What an enzyme's helix asks of a nanobody: a case study in paired edits

An arginine on an exposed helix gives this site its character: in the starting model it forms salt bridges with two acidic residues of the binder at once. The target is a bacterial protein-glutamate O-methyltransferase, an enzyme of the family that methylates chemoreceptors. The binder is a nanobody. Every structure and outcome below is a model's estimate of the interface, and no experiment has confirmed any of them.

The target's sequence is: MFTKLYYDILTDLIYKNTGIVFDEKKKYFVENRVKEHMEELGISSLKEYIYRLKVDKNVLKDFISKITVNETYFYREYYHLKALARLVQTENFGYPVKVLSIPCSTGEEPYSIAIVLNEVLENPLKFEVVGVDIDRNALERAKEGIYGKRSVSKLPSEYLEKYFDETPDGRWRVKEILRRRVRFYEGNILDRLFMKGLGTFHYVFCKNLLIYFDDRARMQAINNLYDIMADGGYLFLGHAESVSRSSSLFEPVKIEGTILYRKAVEEEEDEW
The starting nanobody's sequence is: EVQLVESGGGLVQAGGSLRLSCVASGITFLPLELAWYRQPPGNERDWVATIFLALPEYADSVKGRFTVSRDNAKNTLYLQMNSLEPEDTATYYCWDFDNKIWGQGTLVTVSS

Backbone model:
């Protein structure tokens, strides 16, 4: 059990490094993850643990990894994948089609996107997918591309056979044809220089992240996404997420029974 | 011009099987989402199954008995119908969600 003082120190460290806000209702979650990490490090004192977080970047990154929620699965919210497939056929951004998944967690979303793009374009050289997450451990799993039955349970069996190799222990590894087209980077959506360094994207999936930010961090994230999107590009958000307060930046578009957000085409500035 | 032509219908005894085909012609790009519907005699057209790329979805009345599939190289949608019941008697239509066009239908009659 944490004192309020230690809990506030821990949540401040999380906020400074991620922009994510934890309230008192999440206290048991943070406590459990800290207890696990302290046990792995052989530390019994919370005071000593907090000192280690402040002076050791690797301990801090591992803490952030344990605190971030990263459970996901293939073909989650497949109506977004249907919308992507339809847009790729009708929009003309040129090749390769560029898609960003942020946060990408353990990589199921980037690989699901790659499957859909390969099926629609019928040429893996015509697309690139970038996955970004702050969770270093999730990204290591994403780069390996090995998944259990629960993670792949919603994939069509045809695609499981086509795009995966079964491992000896009954798991599935994404085939190289897809892995070659997906790149993973550790980074923070709030880091403007990092985000600009990724390049420009036609489609951006930013699901289940903005809801955890305060207003300042949310607006910074939205501006950073806007800056790396192609003109007329599309932003995919989670069920409960909206950028309606940014209506000058994004135009809502209804596709496949869901709302996407299209980057507004800038008008030329009037000259004085 | 896009056209859809169904085939494979006929008369079958209860418990039997049929495989329906729907061939698309005149398409300019791969149909992403295709469906089977059926119209029982004297009734409205009911949804049977949909396939988005390779992801199928079924009406409750046909789950476990019918299988939808597609062969993109042949521009063909299939419906494998097993364990047929007299209530499956209908004209079966394919539907292309992308081009918003129906086929002409193929009649399936299931006798007791």
């Amino acid at each position: 059990m944490f004192t309020k003082l230690y809990y506030d120190i821990l949540t401040d460290l999380i906020y400074k490094n991620t922009g994510i806000v934890f309230d008192e209702k999440k206290k048991y979650f943070v406590e459990n993850r800290v207890k696990e990490h302290m046990e792995e490090l052989g530390i019994s004192s919370l005071k000593e643990y907090i000192y280690r977080l402040k002076v050791d970047k690797n301990v801090l990154k591992d803490f952030i990894s344990k605190i971030t929620v990263n459970e996901t699965y293939f073909y989650r919210e497949y109506y977004h994948l249907k919308a992507l497939a339809r847009l790729v056929q009708t929009e003309n951004f040129g090749y390769p089609v560029k898609v960003l998944s942020i946060p990408c967690s353990t990589g199921e979303e980037p690989y699901s996107i790659a499957i859909v793009l390969n099926e629609v374009l019928e040429n893996p050289l015509k697309f690139e997918v970038v996955g970004v997450d702050i969770d270093r451990n999730a990204l290591e799993r994403a780069k390996e591309g090995i998944y259990g039955k629960r993670s792949v349970s919603k994939l069509p069996s045809e695609y499981l056979e086509k795009y995966f190799d079964e491992t000896p222990d009954g798991r599935w590894r994404v085939k190289e044809i897809l892995r070659r087209r997906v790149r993973f980077y550790e980074g923070n959506i709030l880091d403007r220089l990092f985000m600009k360094g990724l390049g420009t994207f036609h489609y951006v999936f930013c699901k289940n992240l903005l809801i955890y930010f305060d207003d300042r961090a949310r607006m910074q994230a939205i501006n950073n996404l806007y800056d790396i999107m192609a003109d007329g590009g599309y932003l995919f958000l989670g069920h409960a997420e909206s950028v309606s307060r940014s209506s000058s930046l994004f135009e809502p578009v209804k596709i496949e029974g869901t709302i996407l957000y299209r980057k507004a085409v800038e008008e030329e500035e009037d000259e004085w | 011009e896009v056209q859809l032509v169904e085939s494979g219908g006929g008369l079958v005894q209860a418990g039997g099987s049929l495989r329906l085909s729907c061939v698309a012609s005149g398409i300019t790009f791969l149909p992403l989402e295709l469906a089977w519907y059926r119209q029982p005699p004297g009734n409205e057209r009911d949804w049977v199954a949909t396939i988005f790329l390779a992801l199928p979805e079924y009406a409750d009345s046909v789950k476990g008995r019918f299988t939808v599939s597609r062969d993109n190289a042949k521009n063909t949608l299939y419906l494998q119908m097993n364990s047929l019941e007299p209530e499956d008697t209908a004209t079966y239509y394919c539907w292309d969600f992308d081009n918003k066009i129906w086929g002409q239908g193929t009649l399936v009659t299931v006798s007791s």

Residues are numbered sequentially along each chain, not by an antibody scheme. The arginine is the target's Arg86. Binder Glu33 and Asp98 both pair with it, and Glu33 also reaches target Lys82, though it sits near the like-charged target Glu256. Around this charged patch, binder Leu32 and Phe52 cover the target's helix, while binder Leu53, Ala54 and Leu55 lie along a neighboring surface that includes target Tyr78, Glu119, Pro156 and Tyr159. Each round changes two binder residues in the best design so far.

The first round combines Glu33→Trp with Ala54→Phe. Glu33 bridges to target Lys82 and Arg86; Ala54 nestles against target Pro156, Glu158 and Tyr159, and its backbone hydrogen-bonds to Tyr159. For this variant, the predicted strength of binding shrinks, and the starting design stands. The model settles on no reliable placement for either new side chain. One likely factor is that Trp33 has no negative charge to offer the two basic residues.

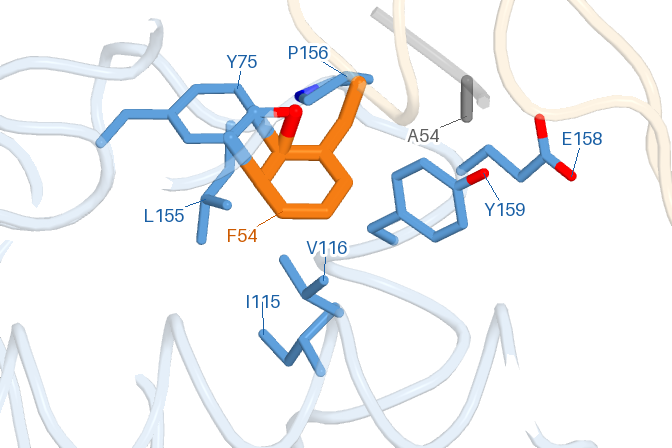
Ala54→Phe on the binder (old side chain gray, new one orange) beside target residues Pro156, Glu158 and Tyr159 (blue). The close-ups each come from a single predicted structure, whose polar contacts are dashed; a bond that most other predictions lack is treated as absent in the text.

The next round pairs Leu53→Trp with Leu55→Tyr. Leu53 rests on target Glu119, and Leu55 on target Tyr78 and Pro156. The binder carrying both edits is predicted to underperform the best design so far, which stays unchanged. Neither new aromatic ring is placed with confidence, so the contacts offer no firm explanation; the added bulk may simply fit poorly.

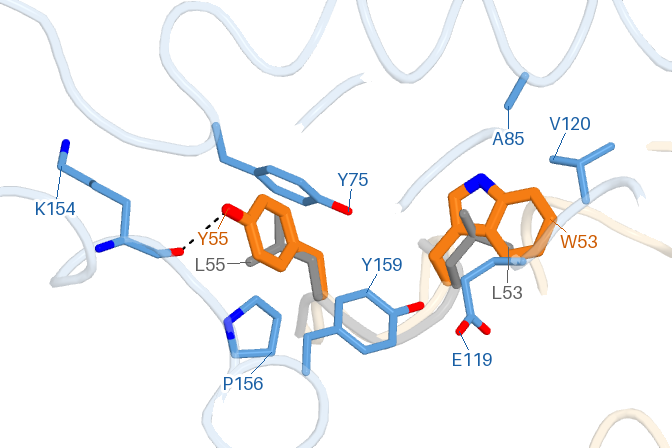
Leu53→Trp and Leu55→Tyr on the binder, near target Glu119, Pro156 and Tyr159.

Now come Glu33→Gln and Phe52→Trp. Glu33 holds its salt bridges to target Lys82 and Arg86, and Phe52 covers target Leu81, Lys82 and Ala85. The predicted outcome, with the best design so far as the point of comparison, is a loss, and neither edit is kept. The new side chains again lack a dependable pose. Gln33 is close to glutamate in size but uncharged, so a weakened attraction to the basic pair is a plausible cause.

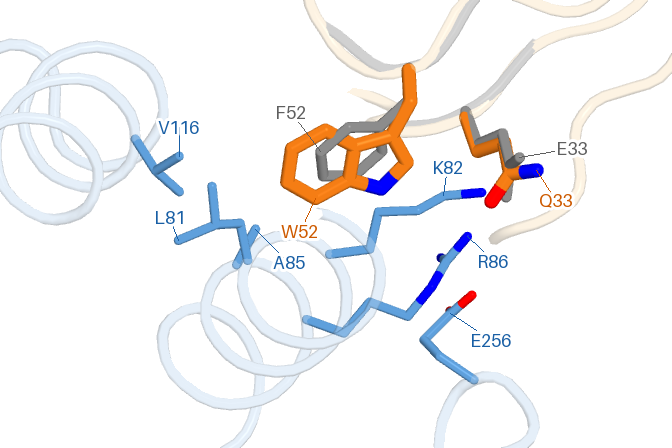
Glu33→Gln and Phe52→Trp, with the variant laid onto the earlier design's pose, near target Lys82, Ala85 and Arg86.

Phe52→Trp returns, this time with Phe29→Lys. Phe29 lies against target Gln89, and Phe52 makes the contacts just described. Next to the best design so far, this variant is predicted to bind the target far better, and both edits are carried forward. Lys29 stays against Gln89 and adds a hydrogen bond to its backbone. Trp52 spreads over target Tyr75, Tyr78, Leu81 and Lys82, and binder Leu53 now meets target Tyr159. Glu33 keeps Lys82 but loses Arg86. The larger aromatic surface at 52 probably helps, though the share owed to each edit is unknown.

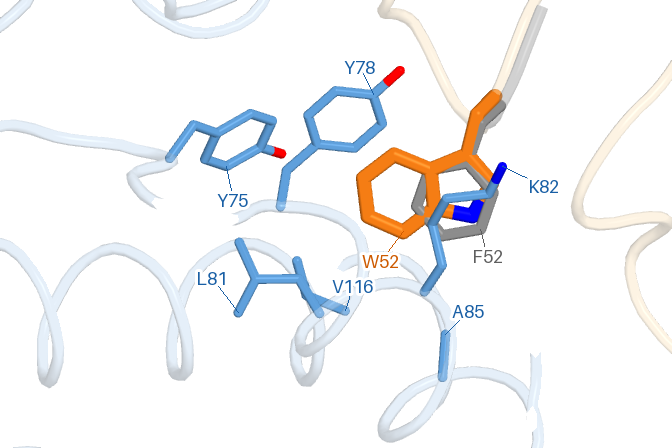
Phe52→Trp on the binder, facing target Tyr75, Tyr78, Leu81 and Lys82.

The following round joins Glu57→Asp and Asp98→Arg. In the best design so far, Glu57 hydrogen-bonds to target Tyr78 and Asp98 bridges to target Arg86. Carrying the new pair, the binder is predicted to be severely impaired in binding, and the edits are dropped. No trustworthy position emerges for either residue. Arg98 would set positive charge against positive charge at Arg86, which likely contributes.

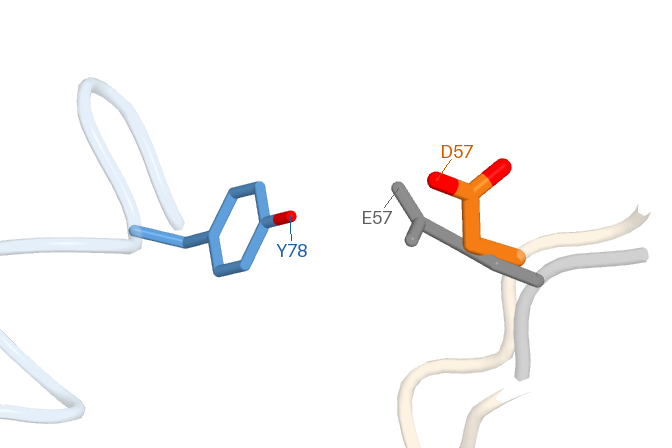
Glu57→Asp on the binder, beside target Tyr78.

Phe97→Asp and Asp98→Gln come next. Phe97 has no lasting contact with the target, whereas Asp98 forms the salt bridge to target Arg86. The variant is likely to bind the target less avidly than the best design so far, which is retained. Gln98 still lies against Arg86 but cannot form a salt bridge, and Asp97 comes near the like-charged target Glu256. Binder Lys29 and Leu30 also lose their contacts with target Gln89. The missing charge pair at 98 is a reasonable suspect.

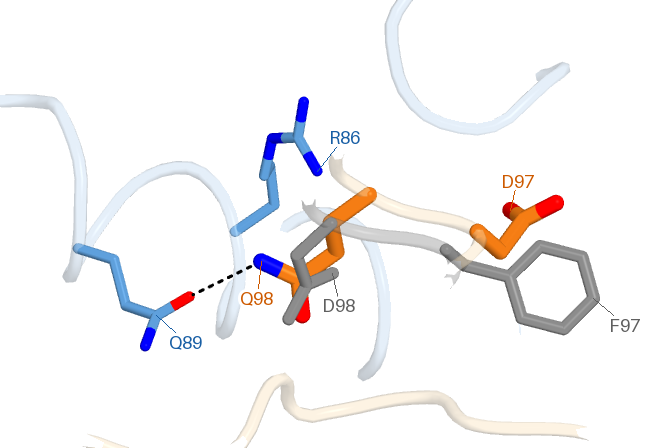
Phe97→Asp and Asp98→Gln on the binder, near target Arg86 and Gln89.

In the next round, Leu30→Phe accompanies Asp98→Glu. The backbone of Leu30 hydrogen-bonds to target Gln89, and Asp98 again pairs with target Arg86. For this variant, the predicted strength of binding shrinks greatly, so both edits are set aside. Phe30 finds no stable partner, and Glu98 only grazes Arg86 and Gln89. Lys29 shifts its hydrogen bond from the backbone of Gln89 to that of target Val120. Glutamate keeps the charge of aspartate but is longer, and that length may not suit this spot.

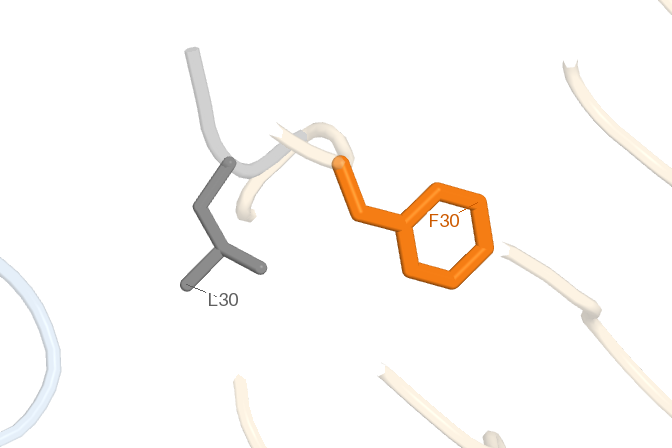
Leu30→Phe on the binder, with the old binder laid onto the new pose; no target residue is close enough to be drawn.

Trp52→Tyr and Leu55→Tyr follow. Trp52 covers target Tyr75, Tyr78, Leu81 and Lys82; Leu55 touches target Tyr75, Tyr78 and Pro156. The binder with both tyrosines is predicted to fall far short of the best design so far, which remains in place. Tyr52 gains hydrogen bonds, including one to target Glu256, but no longer covers Tyr75 or Leu81, and Tyr55 keeps only Tyr78. Binder Glu33 also loses its bridge to Lys82. The new polar contacts apparently do not repay the lost nonpolar cover.

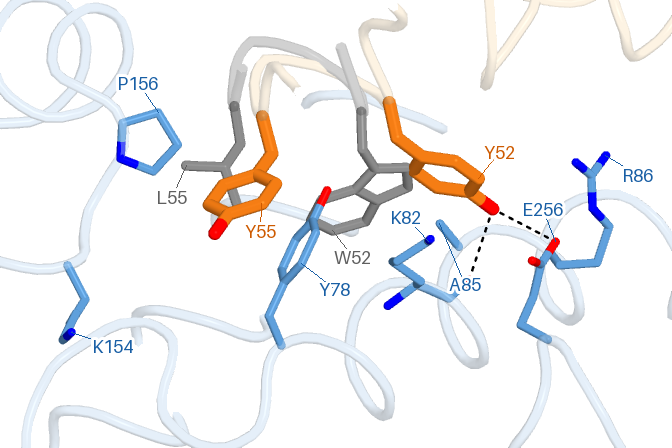
Trp52→Tyr and Leu55→Tyr on the binder, near target Tyr78, Lys82, Pro156 and Glu256.

Another round combines Lys29→Asn with Ala54→Phe. Lys29 lies against target Gln89 and hydrogen-bonds to its backbone; Ala54 touches target Pro156, Glu158 and Tyr159, with a backbone hydrogen bond to Tyr159. Compared with the best design so far, the predicted binding outcome is a heavy loss, and nothing changes hands. Asn29 still touches Gln89 and Phe54 still meets the same three residues, but both hydrogen bonds are gone. Their absence may account for part of the drop.

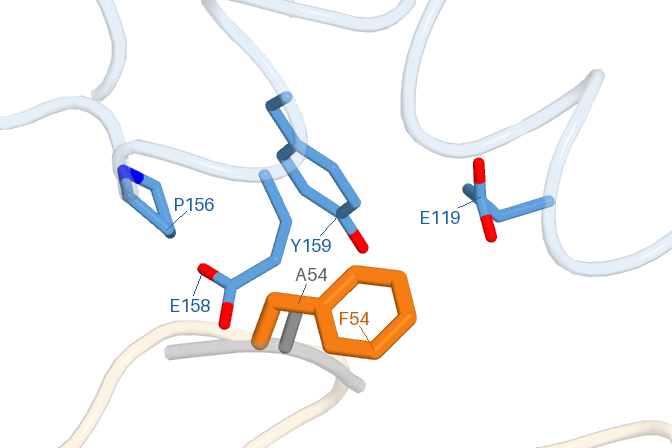
Ala54→Phe on the binder, beside target Pro156, Glu158 and Tyr159.

Lys29→Leu and Trp52→Gly are next. Lys29 has its two contacts with target Gln89, and Trp52 its broad cover of target Tyr75, Tyr78, Leu81 and Lys82. Next to the best design so far, the variant is predicted to bind the target much worse, and neither edit is adopted. Neither residue gets a reliable pose. Glycine has no side chain to replace the indole's surface, a likely part of the cost.

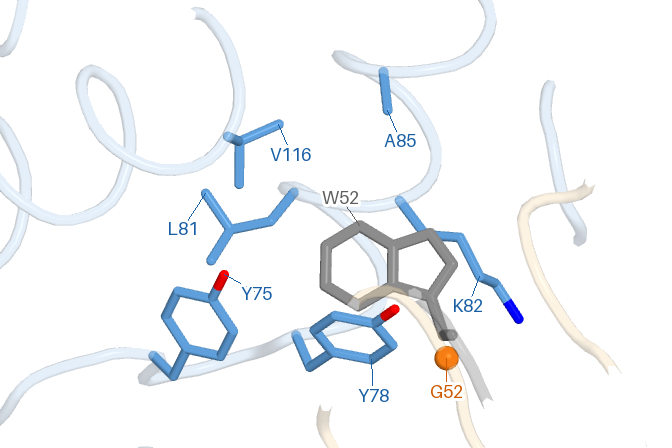
Trp52→Gly on the binder, facing target Tyr75, Tyr78, Leu81 and Lys82.

Leu30→Arg now appears with Pro31→Leu. The backbone of Leu30 hydrogen-bonds to target Gln89, and Pro31 has no steady contact. Carrying these edits, the binder is predicted to be improved in binding, and both are carried forward. Arg30 keeps the backbone bond, forms salt bridges with target Glu119 and Glu122, and hydrogen-bonds to the backbone of Glu119. Leu31, like Pro31, touches nothing firmly. The opposite charges at Arg30 are the likeliest source of the gain.

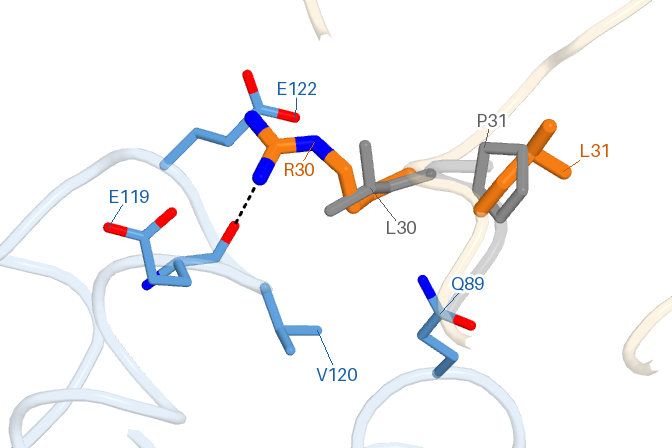
Leu30→Arg and Pro31→Leu on the binder, near target Gln89, Glu119 and Glu122.

The round after that pairs Leu32→Ile with Ala54→Pro. Leu32 sits against target Ala85, Arg86, Gln89 and Val120; Ala54 has its usual contacts and the backbone hydrogen bond to target Tyr159. The variant is likely to bind the target far less avidly than the best design so far, which is kept. Ile32 loses Arg86 but retains the other three residues, and Pro54 keeps its neighbors but not the hydrogen bond. That lost bond may matter, as proline constrains the backbone.

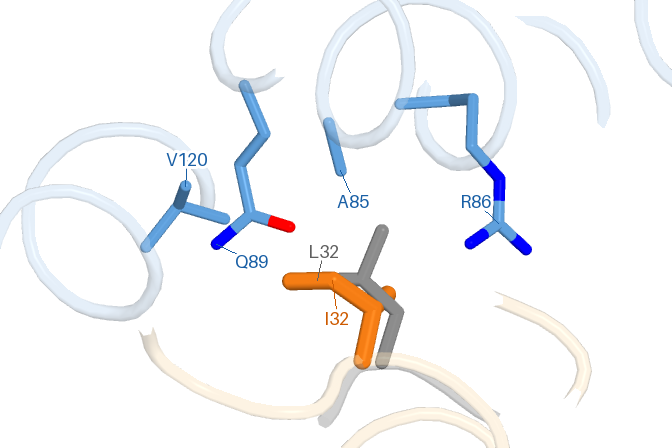
Leu32→Ile on the binder, near target Ala85, Arg86, Gln89 and Val120.

Glu57→Arg and Phe97→Asp come together next. Glu57 now makes only marginal contact with target Tyr78, and Phe97 is similarly marginal at target Arg86. For this variant, the predicted strength of binding grows, and both edits are carried forward. Yet Arg57 touches Tyr78 as lightly as Glu57 did, and Asp97 has no stable contact. The contacts do not explain the gain.

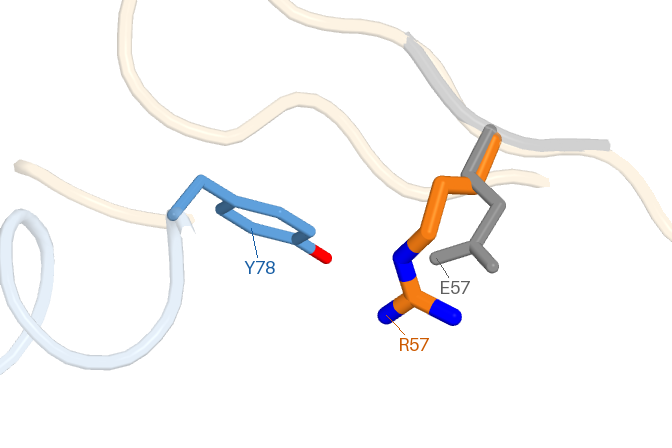
Glu57→Arg on the binder, beside target Tyr78.

Trp52→Phe is then joined by Asp98→Gln. Trp52 covers target Tyr75, Tyr78, Leu81, Lys82 and Val116, while Asp98 bridges to and rests on target Arg86. The binder with this pair is predicted to underperform the best design so far, which stands. Phe52 covers only Leu81, Lys82 and Ala85, and Gln98 hydrogen-bonds to target Gln89 instead of pairing with Arg86. A smaller ring and a missing charge could each contribute.

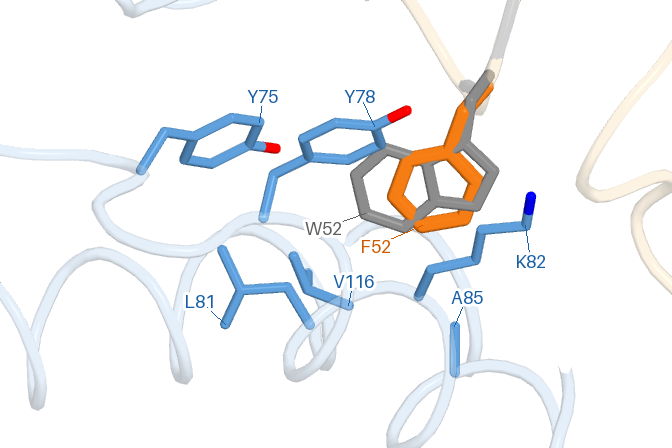
Trp52→Phe on the binder, facing target Tyr75, Tyr78, Leu81, Lys82 and Val116.

Leu32→Tyr and Leu55→Ile form the next pair. Leu32 sits against target Ala85, Arg86, Gln89 and Val120, and Leu55 against target Tyr78 and Pro156. The predicted outcome, measured against the best design so far, is a large loss, and the edits are discarded. Ile55 keeps both contacts and adds Tyr75, but Tyr32 makes only glancing contacts, and binder Lys29 and Arg30 lose their bonds to Gln89. The larger, more polar Tyr32 probably suits this spot poorly.

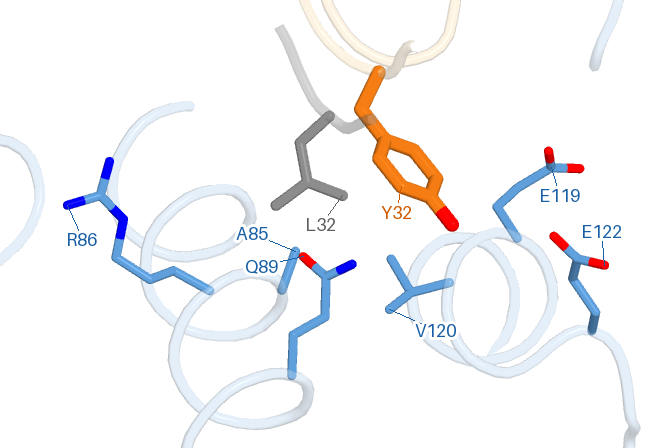
Leu32→Tyr on the binder, near target Ala85, Arg86, Gln89 and Val120.

Trp52→Glu and Arg57→Trp make up another round. Trp52 has its wide cover from target Tyr75 to Val116, and Arg57 brushes target Tyr78. Next to the best design so far, this variant is predicted to bind the target much worse, and it is not adopted. Glu52 forms a salt bridge with target Lys82 and hydrogen bonds to Tyr78, but loses Tyr75, Leu81 and Val116; Trp57 has no firm contact. One new charge pair seems not to make up for the lost aromatic cover.

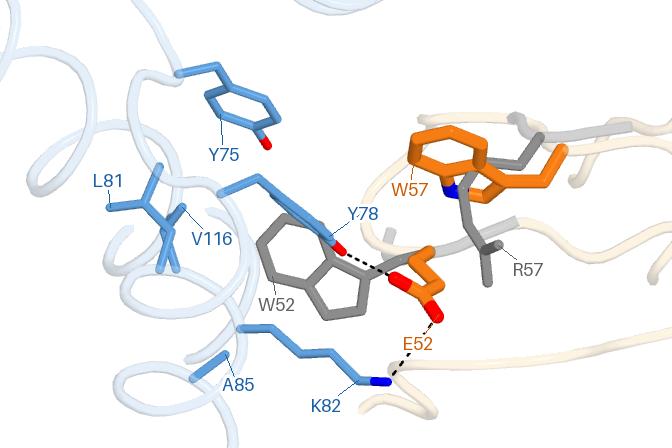
Trp52→Glu and Arg57→Trp on the binder, near target Tyr75, Tyr78, Leu81 and Lys82.

The best design overall is therefore the one that took up Glu57→Arg and Phe97→Asp, on top of Phe29→Lys, Phe52→Trp, Leu30→Arg and Pro31→Leu. It is predicted to bind far better than the starting nanobody.

The final nanobody's sequence is: EVQLVESGGGLVQAGGSLRLSCVASGITKRLLELAWYRQPPGNERDWVATIWLALPRYADSVKGRFTVSRDNAKNTLYLQMNSLEPEDTATYYCWDDDNKIWGQGTLVTVSS

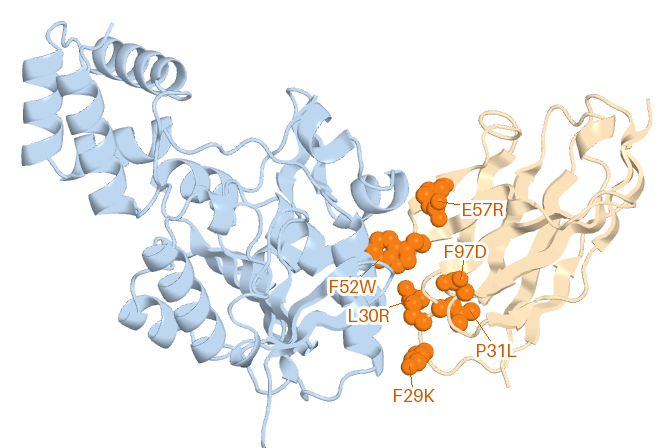
The whole final complex, with the target pale blue, the binder pale orange, and the side chains that differ from the start shown as orange spheres.

What does this target want from a binder? Because edits always came in pairs, each lesson is a tendency and not an isolated effect. The predictions favor a broad aromatic side chain at binder position 52, with tryptophan ahead of phenylalanine, over target Tyr75, Tyr78, Leu81, Lys82 and Val116; tyrosine, glycine and glutamate there all came with large losses. They favor acids facing the target's basic patch: Glu33 toward Lys82 and Asp98 toward Arg86. Neutral replacements at either position came with losses, as did arginine and even the longer glutamate at 98. On the other side of the site, they favor basic residues: Lys29 at Gln89, and Arg30 between Glu119 and Glu122.

Between these anchors, the predictions favor leucine at 32, 53 and 55, and a small alanine at 54, where the backbone can bond to target Tyr159. Larger aromatics at these four positions, isoleucine at 32 or 55, and proline at 54 all appeared only in losing pairs. Positions 31, 57 and 97 touch the target little or not at all. Arg57 and Asp97 improved the prediction together, but Asp97 also appeared in a losing pair with Gln98, so its own value remains open. The broad advice is to match charge with opposite charge, keep the wide aromatic cover at 52, and avoid trading either for stray polar contacts.